The target was large ribosomal subunit protein uL18 from Dictyoglomus turgidum, with this sequence: MIIKRSRKELRRIRHLRIRKKITGTPERPRLAVYKSLRYIYAQIIDDTKGHTLVAASSLEKELRSQLKSTKNIEAAKLVGEVIAKRALEKGIKRVVFDRGGFLYHGKVKALADSARAAGLEF

The starting nanobody, numbered sequentially rather than by an antibody scheme, was: EVQLVESGGGLVQAGGSLRLSCAASGSISSFRIMGWYRQAPGKQRVVVASIFDDGSIYYSNSVKGRFTISRDNAKNTVYLQMNSLKPEDTAVYYCWLRDRRFDDYWGQGTQVTVSS

Modelled complex:
């Protein structure tokens, strides 16, 4: 019997390998990225407590109203800007980036670059 | 097409000051973000300071308290006042602008050299 794994399961396996090297702490919480079919999500997580400290998504009405598409490069750039501004408002300046099992280019890179431009260090 | 022109770079002694400016010309009326990056020899280009259209400002920790970013929206110009310069501030400084369509524009870079 041949077992086929979906794209989603393959990404999950890659993400578990990333998590072996990346843990969010209170001093440097984890900036995690997720892309669904329609939306782009970012979270800043304290893994020692299992708490999301800050979140942003192109699903949010405030962000969606600024976008023609909720899943393109522009959406990634906006989500990156917003997650960074919200983090800085809570005094979070340094993060460790978790690309979520996605390749570091395109939308994932655009999100990270925008977050850096808005003042997150990583 | 948009063009960015940086000016104000040069050679300065440690403890000195320089003021960088970057003027945008072309068919752009406003920007979401204006900012400055720098690249030291052999290192990655990193953010120095950013100013948003709502007035929010970011400074990297290495320049906070010494550098001041400002913008003049009527002239589409961003400035970086650099005080108390240190040899570690030596780099090529690039202005960076993001417009309302999320297009990014980069200057050609201006060299800043701080001698000890």
């Amino acid at each position: 019997m041949i077992i086929k794994r979906s794209r989603k399961e393959l990404r999950r396996i890659r993400h578990l390998r990333i998590r072996k090297k990346i843990t969010g702490t209170p001093e440097r919480p984890r900036l995690a990225v997720y892309k669904s079919l329609r939306y782009i999500y970012a979270q800043i997580i304290d893994d020692t407590k299992g708490h999301t400290l800050v979140a942003a998504s192109s699903l949010e009405k405030e962000l969606r109203s600024q976008l023609k598409s909720t899943k393109n490069i522009e959406a990634a750039k906006l989500v990156g800007e917003v997650i960074a501004k919200r983090a800085l408002e809570k005094g979070i300046k340094r993060v460790v980036f978790d690309r979520g099992g996605f390749l570091y280019h395109g939308k994932v890179k655009a999100l990270a670059d925008s977050a850096r431009a808005a003042g997150l260090e990583f | 097409e948009v063009q960015l022109v940086e000016s104000g770079g040069g050679l300065v002694q440690a403890g000195g000051s320089l003021r960088l400016s970057c003027a945008a010309s072309g068919s752009i009326s406003s920007f979401r973000i204006m900012g400055w990056y720098r690249q030291a020899p052999g290192k990655q280009r990193v953010v120095v300071a950013s100013i948003f259209d709502d007035g929010s400002i970011y400074y990297s920790n290495s320049v906070k308290g010494r550098f001041t970013i400002s913008r003049d929206n009527a002239k589409n110009t961003v400035y970086l006042q650099m005080n108390s310069l240190k040899p570690e501030d030596t780099a090529v400084y690039y202005c960076w602008l993001r417009d309302r369509r999320f297009d990014d524009y980069w200057g050609q870079g201006t060299q800043v050299t701080v001698s000890s």

Every structure and effect on binding described here is a computed estimate, presumably plausible but never measured.

## Trial 1: CDR3

Arg101Gly/Phe102Leu left predicted affinity about the same, so the starting design remained the baseline. Binder residue 101 only grazed target Glu74, whether arginine or glycine. Leu102 lost the phenylalanine's packing against target Lys77, but kept its backbone hydrogen bond to that residue and still rested on Glu74 and Leu78. An aromatic ring seemed dispensable here.

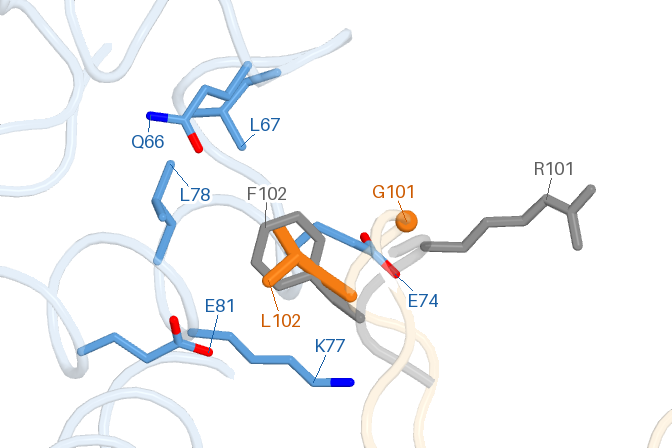
Arg101Gly/Phe102Leu, with old side chains in gray, new ones in orange, and target residues including Glu74, Lys77 and Leu78 in blue. Here and below, any dashes link polar atoms that lie close in one sampled model; the text follows the consensus of the predictions, so the two can differ.

## Trial 2: CDR2 and CDR3

Asp53Ser/Phe102Leu increased predicted affinity and became the baseline. Leu102 behaved as before, and binder residue 53 made no lasting contact in either form. Elsewhere, binder Phe52 gained packing against target Glu81 and binder Asn61 a hydrogen bond to target Lys93, although binder Asp103 now sat near the similarly charged target Glu74. The benefit may therefore have come indirectly, from a resettling of the interface.

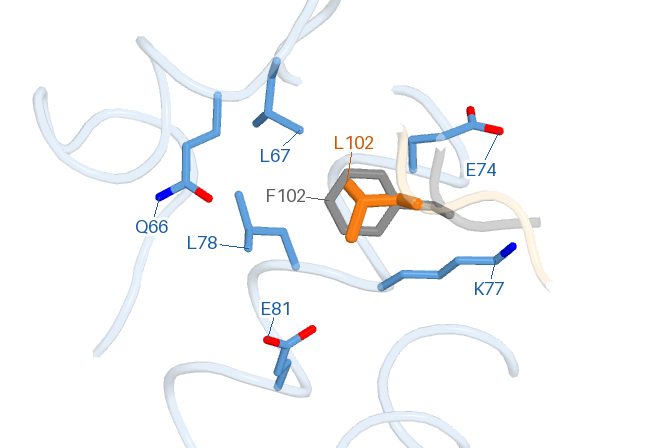
Phe102Leu beside target Glu74, Lys77 and Leu78.

## Trial 3: CDR2

Ser50Gly/Tyr58Arg was predicted to be severely damaging. In the baseline, Ser50 hydrogen-bonded to the backbone of target Ala117, and Tyr58 lay against target Gly119. Glycine removed the hydroxyl, while arginine put a charge where a ring had packed. Either could have mattered, but the variant could not be placed reliably on the target.

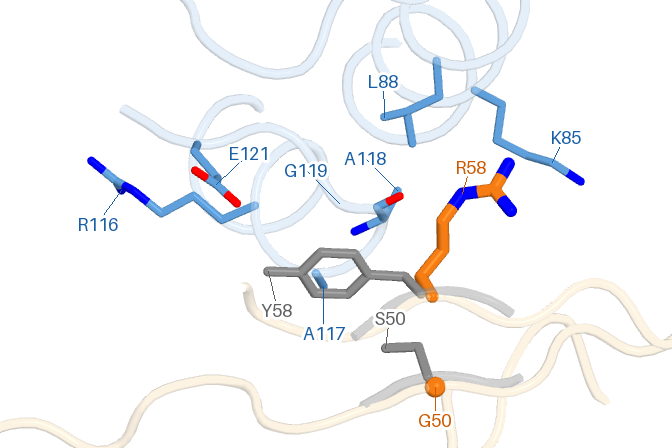
Ser50Gly/Tyr58Arg laid onto the baseline pose, near target Ala117, Ala118 and Gly119.

## Trial 4: CDR2 and CDR3

The calculation strongly disfavored Tyr58Leu/Arg98Asp and found no convincing binding mode. Arg98 had formed a salt bridge with target Glu81, hydrogen-bonded to Ser114 and packed against Lys77 despite their shared charge. A short, negative aspartate would probably repel Glu81, though the loss of the binder's ring over target Gly119 may also have contributed.

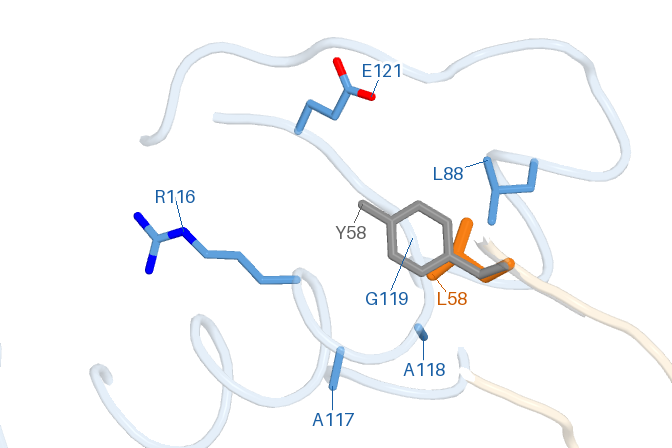
Tyr58Leu superimposed on the baseline pose, near target Leu88, Ala118 and Gly119.

## Trial 5: CDR2 and CDR3

Tyr58Leu/Asp104Tyr was expected to hurt badly. Asp104 had formed a salt bridge with target Lys77, which neutral tyrosine cannot do, and leucine again replaced the flat ring over target Gly119. With no dependable pose, the two losses could not be weighed separately.

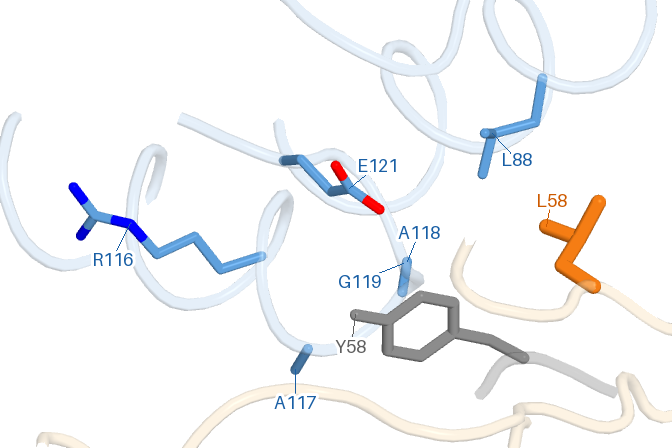
Tyr58Leu with target Leu88 and the stretch from Arg116 to Gly119.

## Trial 6: CDR1 and CDR3

With Arg32Asn/Asp104Ser, predicted affinity fell sharply and the binder's placement became uncertain. Arg32 had offered a hydrogen bond to target Gln66 and a salt bridge to Glu81, while binder Asp104 had paired with target Lys77. Both replacements were polar but shorter and uncharged, suggesting that polarity alone was insufficient along this charged helix.

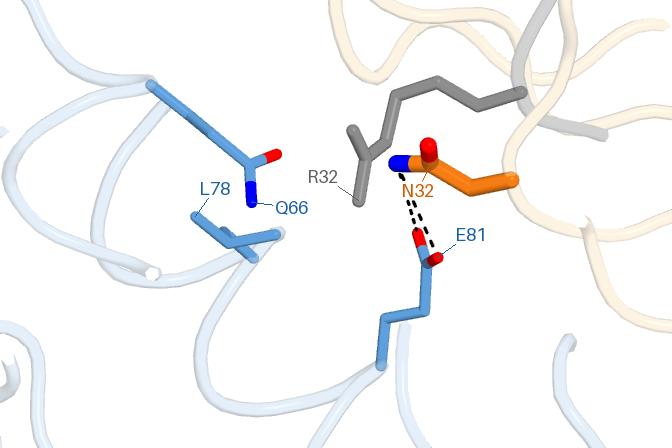
Arg32Asn near target Gln66, Leu78 and Glu81.

## Trial 7: CDR2

Ser50Asp/Phe52Asp was predicted to destabilize the complex greatly. Phe52 had packed against target Glu81, Lys85 and Ala118, and binder Ser50 had bonded to the backbone of target Ala117. The binder adopted a different pose, in which Asp50 formed salt bridges with target Arg28 and Arg94 and binder Asp52 had no consistent partner. New salt bridges evidently did not compensate for the original fit.

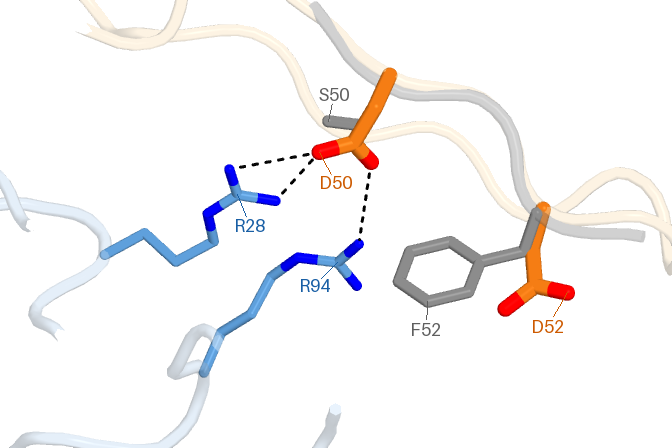
Ser50Asp/Phe52Asp near target Arg28 and Arg94, with the old binder laid onto the new pose.

## Trial 8: CDR2 and CDR3

Phe52Asp/Leu102Tyr was heavily disfavored by the calculation, which gave no trustworthy pose. Aspartate again replaced a hydrophobic contact with a negative charge near target Glu81, a likely liability. Tyrosine may also have fitted poorly against target Glu74 and Leu78, although the similar phenylalanine had been accommodated there.

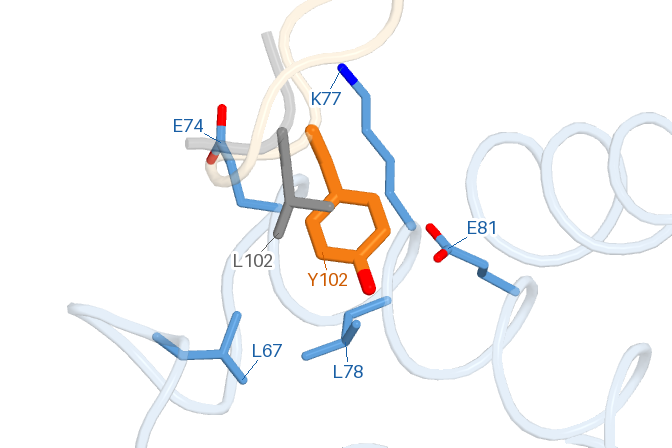
Leu102Tyr overlaid on the baseline pose, beside target Glu74, Lys77 and Leu78.

## Trial 9: CDR2 and CDR3

Asp54Leu/Arg101Tyr brought a large decrease in predicted affinity. Leu54 gave up the aspartate's salt bridge to target Lys85 and found no steady substitute, whereas binder Tyr101 merely brushed target Glu74, as arginine had. The binder's framework also lost the packing of Val47 against target Ala117 and the hydrogen bond from Asn61 to target Lys93. The broken salt bridge was a plausible cause, though it was not tested alone.

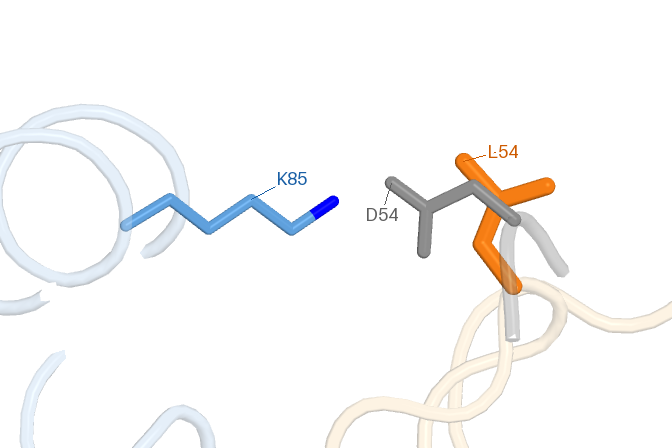
Asp54Leu beside target Lys85.

## Trial 10: CDR2 and CDR3

Phe52Tyr/Leu102Asn was predicted to be very damaging, leaving no well-defined complex. Both replacements added polarity to packing positions, a hydroxyl on the ring that met target Ala118 and an amide next to target Leu78. Burying polar groups without hydrogen-bond partners is costly, which may explain the result.

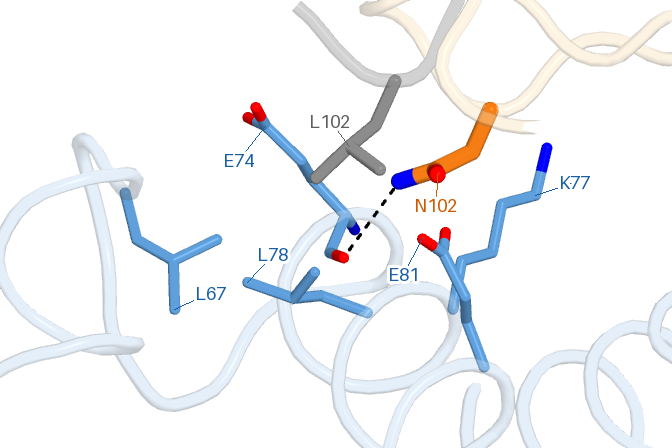
Leu102Asn near target Glu74, Lys77 and Leu78.

## Trial 11: CDR1 and CDR3

Ile33Arg/Leu102Phe was expected to hurt considerably, and its pose was unresolved. Phe102 simply restored the starting residue, so suspicion fell on binder position 33. Isoleucine there had packed against target Glu81, and the longer arginine may have lacked room despite its complementary charge.

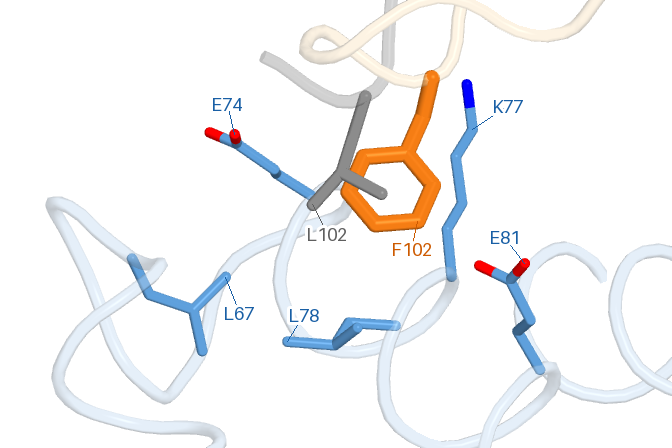
Leu102Phe with target Glu74, Lys77 and Leu78.

## Trial 12: CDR1 and CDR3

Predicted affinity dropped steeply with Arg32Ser/Leu102Gly, and no reliable arrangement emerged. Serine was presumably too short to reach target Gln66 and Glu81 as arginine had. Glycine could in principle keep the backbone hydrogen bond to target Lys77, but had no side chain to cover Glu74 and Leu78.

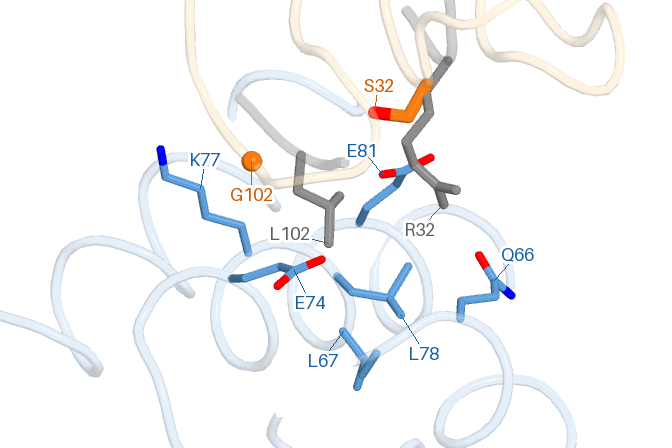
Arg32Ser/Leu102Gly among target Gln66, Glu74, Leu78 and Glu81.

## Trial 13: CDR1 and CDR2

Arg32Glu/Tyr58Phe was predicted to destabilize the complex severely, and the binder could not be positioned with confidence. Glu32 reversed the charge facing target Glu81, probably turning attraction into repulsion. Binder Phe58 was the milder change, keeping the ring that had rested on target Gly119.

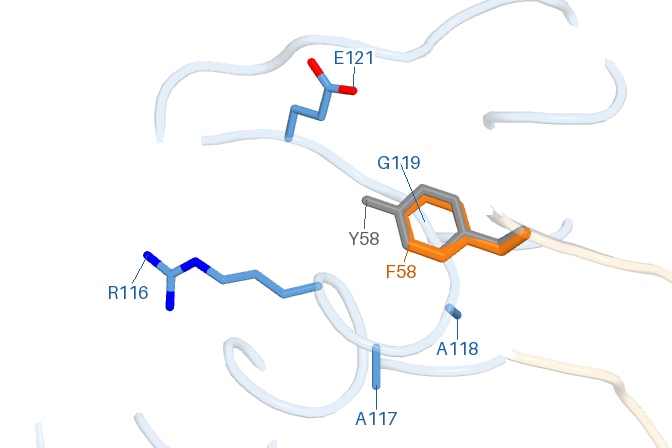
Tyr58Phe placed onto the baseline pose, near target Ala118, Gly119 and Glu121.

## Trial 14: CDR2 and CDR3

The calculation strongly disfavored Phe52Tyr/Leu102Arg and settled on no clear pose. Arg102 would have brought a positive charge close to target Lys77 and the nonpolar Leu78. Binder Tyr52 had now appeared in two poor variants, but always with a change at 102, so its own effect remained unknown.

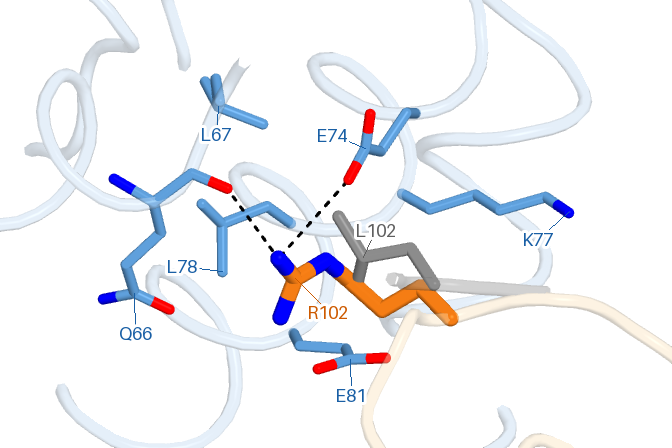
Leu102Arg beside target Glu74, Lys77 and Leu78.

## Trial 15: CDR2 and CDR3

Tyr58Phe/Asp103Ile was predicted to be advantageous, and both replacements entered the baseline. Phe58 still lay against target Gly119. Binder Ile103 only skimmed target Glu74 and Lys77, but it removed a negative charge near Glu74, plausibly easing repulsion. The gain came despite the loss of binder Asn61's hydrogen bond to target Lys93. It also suggested that Arg32Glu had been the main problem in trial 13.

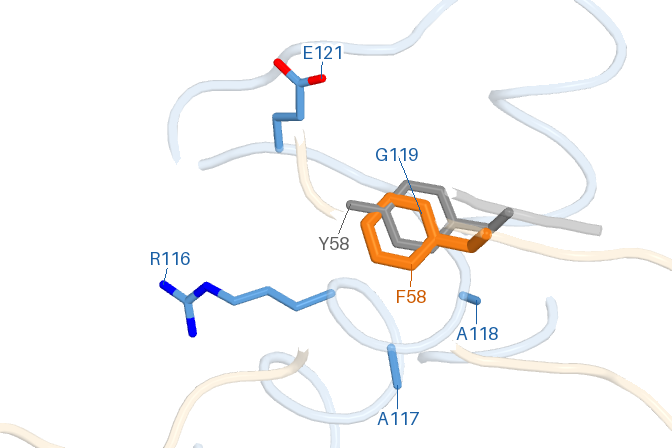
Tyr58Phe with target Ala118, Gly119 and Glu121.

## Trial 16: CDR2 and CDR3

Phe52Leu/Arg101Gly raised predicted affinity and was carried forward. Leu52 kept the contact with target Ala118 but relinquished Glu81, and binder residue 101 still hardly met target Glu74. Binder Phe58 gained packing against target Leu88 and Ala118, while framework Lys64 gained a salt bridge to target Glu121. The smaller leucine may have let this side of the binder sit closer, although the glycine could also have helped.

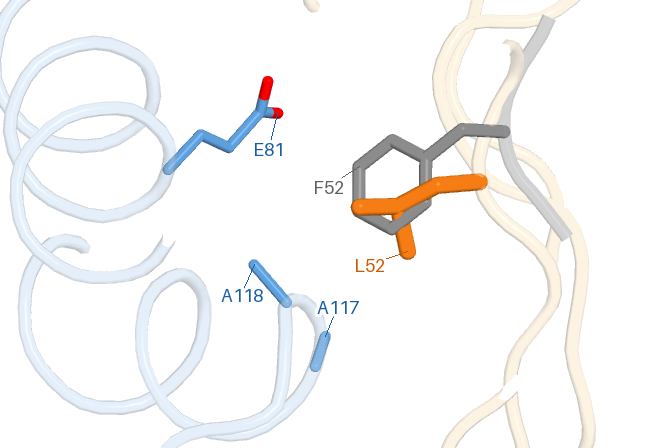
Phe52Leu near target Glu81, Ala117 and Ala118.

## Trial 17: CDR1 and CDR3

Arg32Gln/Arg98Thr greatly decreased predicted affinity. Both salt bridges to target Glu81 disappeared and the binder shifted to another pose, with Gln32 only brushing target Lys109 and Asp113, and Thr98 grazing target Arg116. The arginine pair had probably helped fix the binder's orientation.

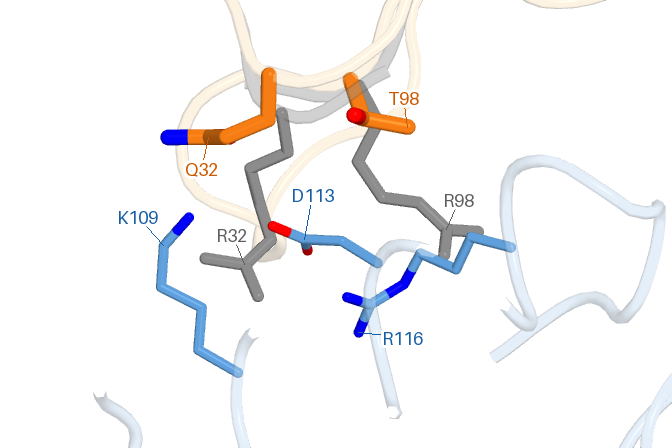
Arg32Gln/Arg98Thr near target Lys109, Asp113 and Arg116, with the old binder superimposed on the new pose.

## Trial 18: CDR2 and CDR3

Ser50Tyr/Arg98Trp was predicted to be highly damaging and yielded no credible pose. Tyrosine was probably too large for the spot where serine met the backbone of target Ala117, and tryptophan could not reproduce arginine's salt bridge to target Glu81.

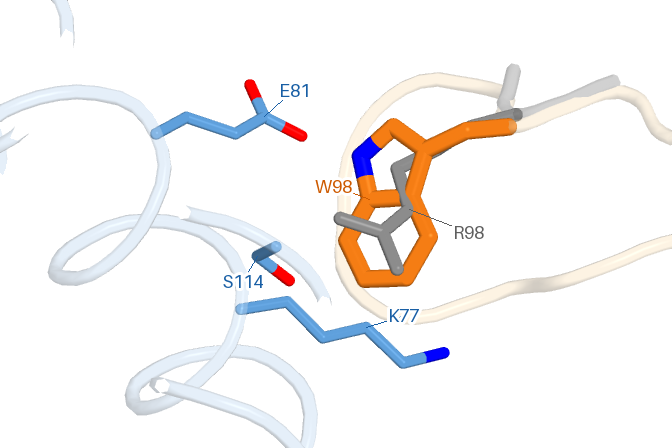
Arg98Trp laid onto the baseline pose, among target Lys77, Glu81 and Ser114.

## The resulting design

The best design came from trial 16 and carried Phe52Leu/Asp53Ser/Tyr58Phe/Arg101Gly/Phe102Leu/Asp103Ile. The calculation strongly favored it over the starting nanobody and modelled its interface with confidence.

Its sequence was: EVQLVESGGGLVQAGGSLRLSCAASGSISSFRIMGWYRQAPGKQRVVVASILSDGSIFYSNSVKGRFTISRDNAKNTVYLQMNSLKPEDTAVYYCWLRDRGLIDYWGQGTQVTVSS

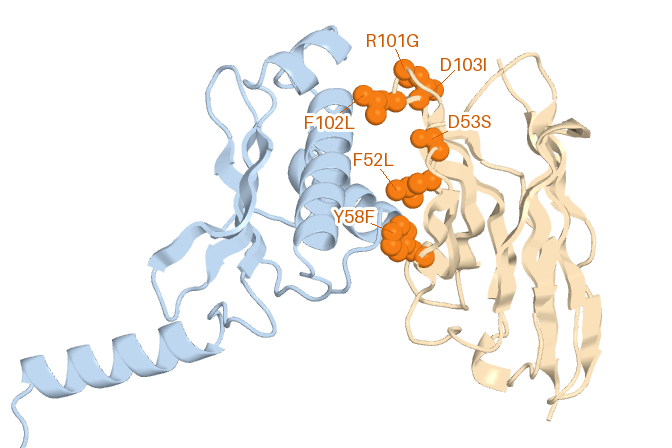
The whole final complex, with the target in pale blue, the binder in pale orange and side chains that differ from the start as orange spheres.

## What the predictions favored

Along the target helix bearing Lys77 and Glu81, the predictions favored complementary charges on the binder: Arg32 and Arg98 for target Glu81, and Asp104 for target Lys77. Binder Asp54 also seemed worth keeping, although its salt bridge to target Lys85 was not among the final contacts. Nonpolar packing completed this side, with binder Ile33 against target Glu81 and leucine or phenylalanine at binder position 102 against target Glu74 and Leu78.

Around target Ala117, Ala118 and Gly119, the favored binder surface was mostly hydrophobic: Val47, Leu52, Trp96 and an aromatic ring at 58, with the small Ser50 bonding to the target backbone. Framework Asn61 and Lys64 added polar contacts with target Glu121. Binder positions 53, 101 and 103 touched little and accepted uncharged residues.

The predictions argued against removing or reversing the binder's paired charges, placing acids near the target's glutamates, making positions 33, 52 or 102 polar, and replacing Ser50. Because replacements always came in pairs, these preferences for single positions remain inferences.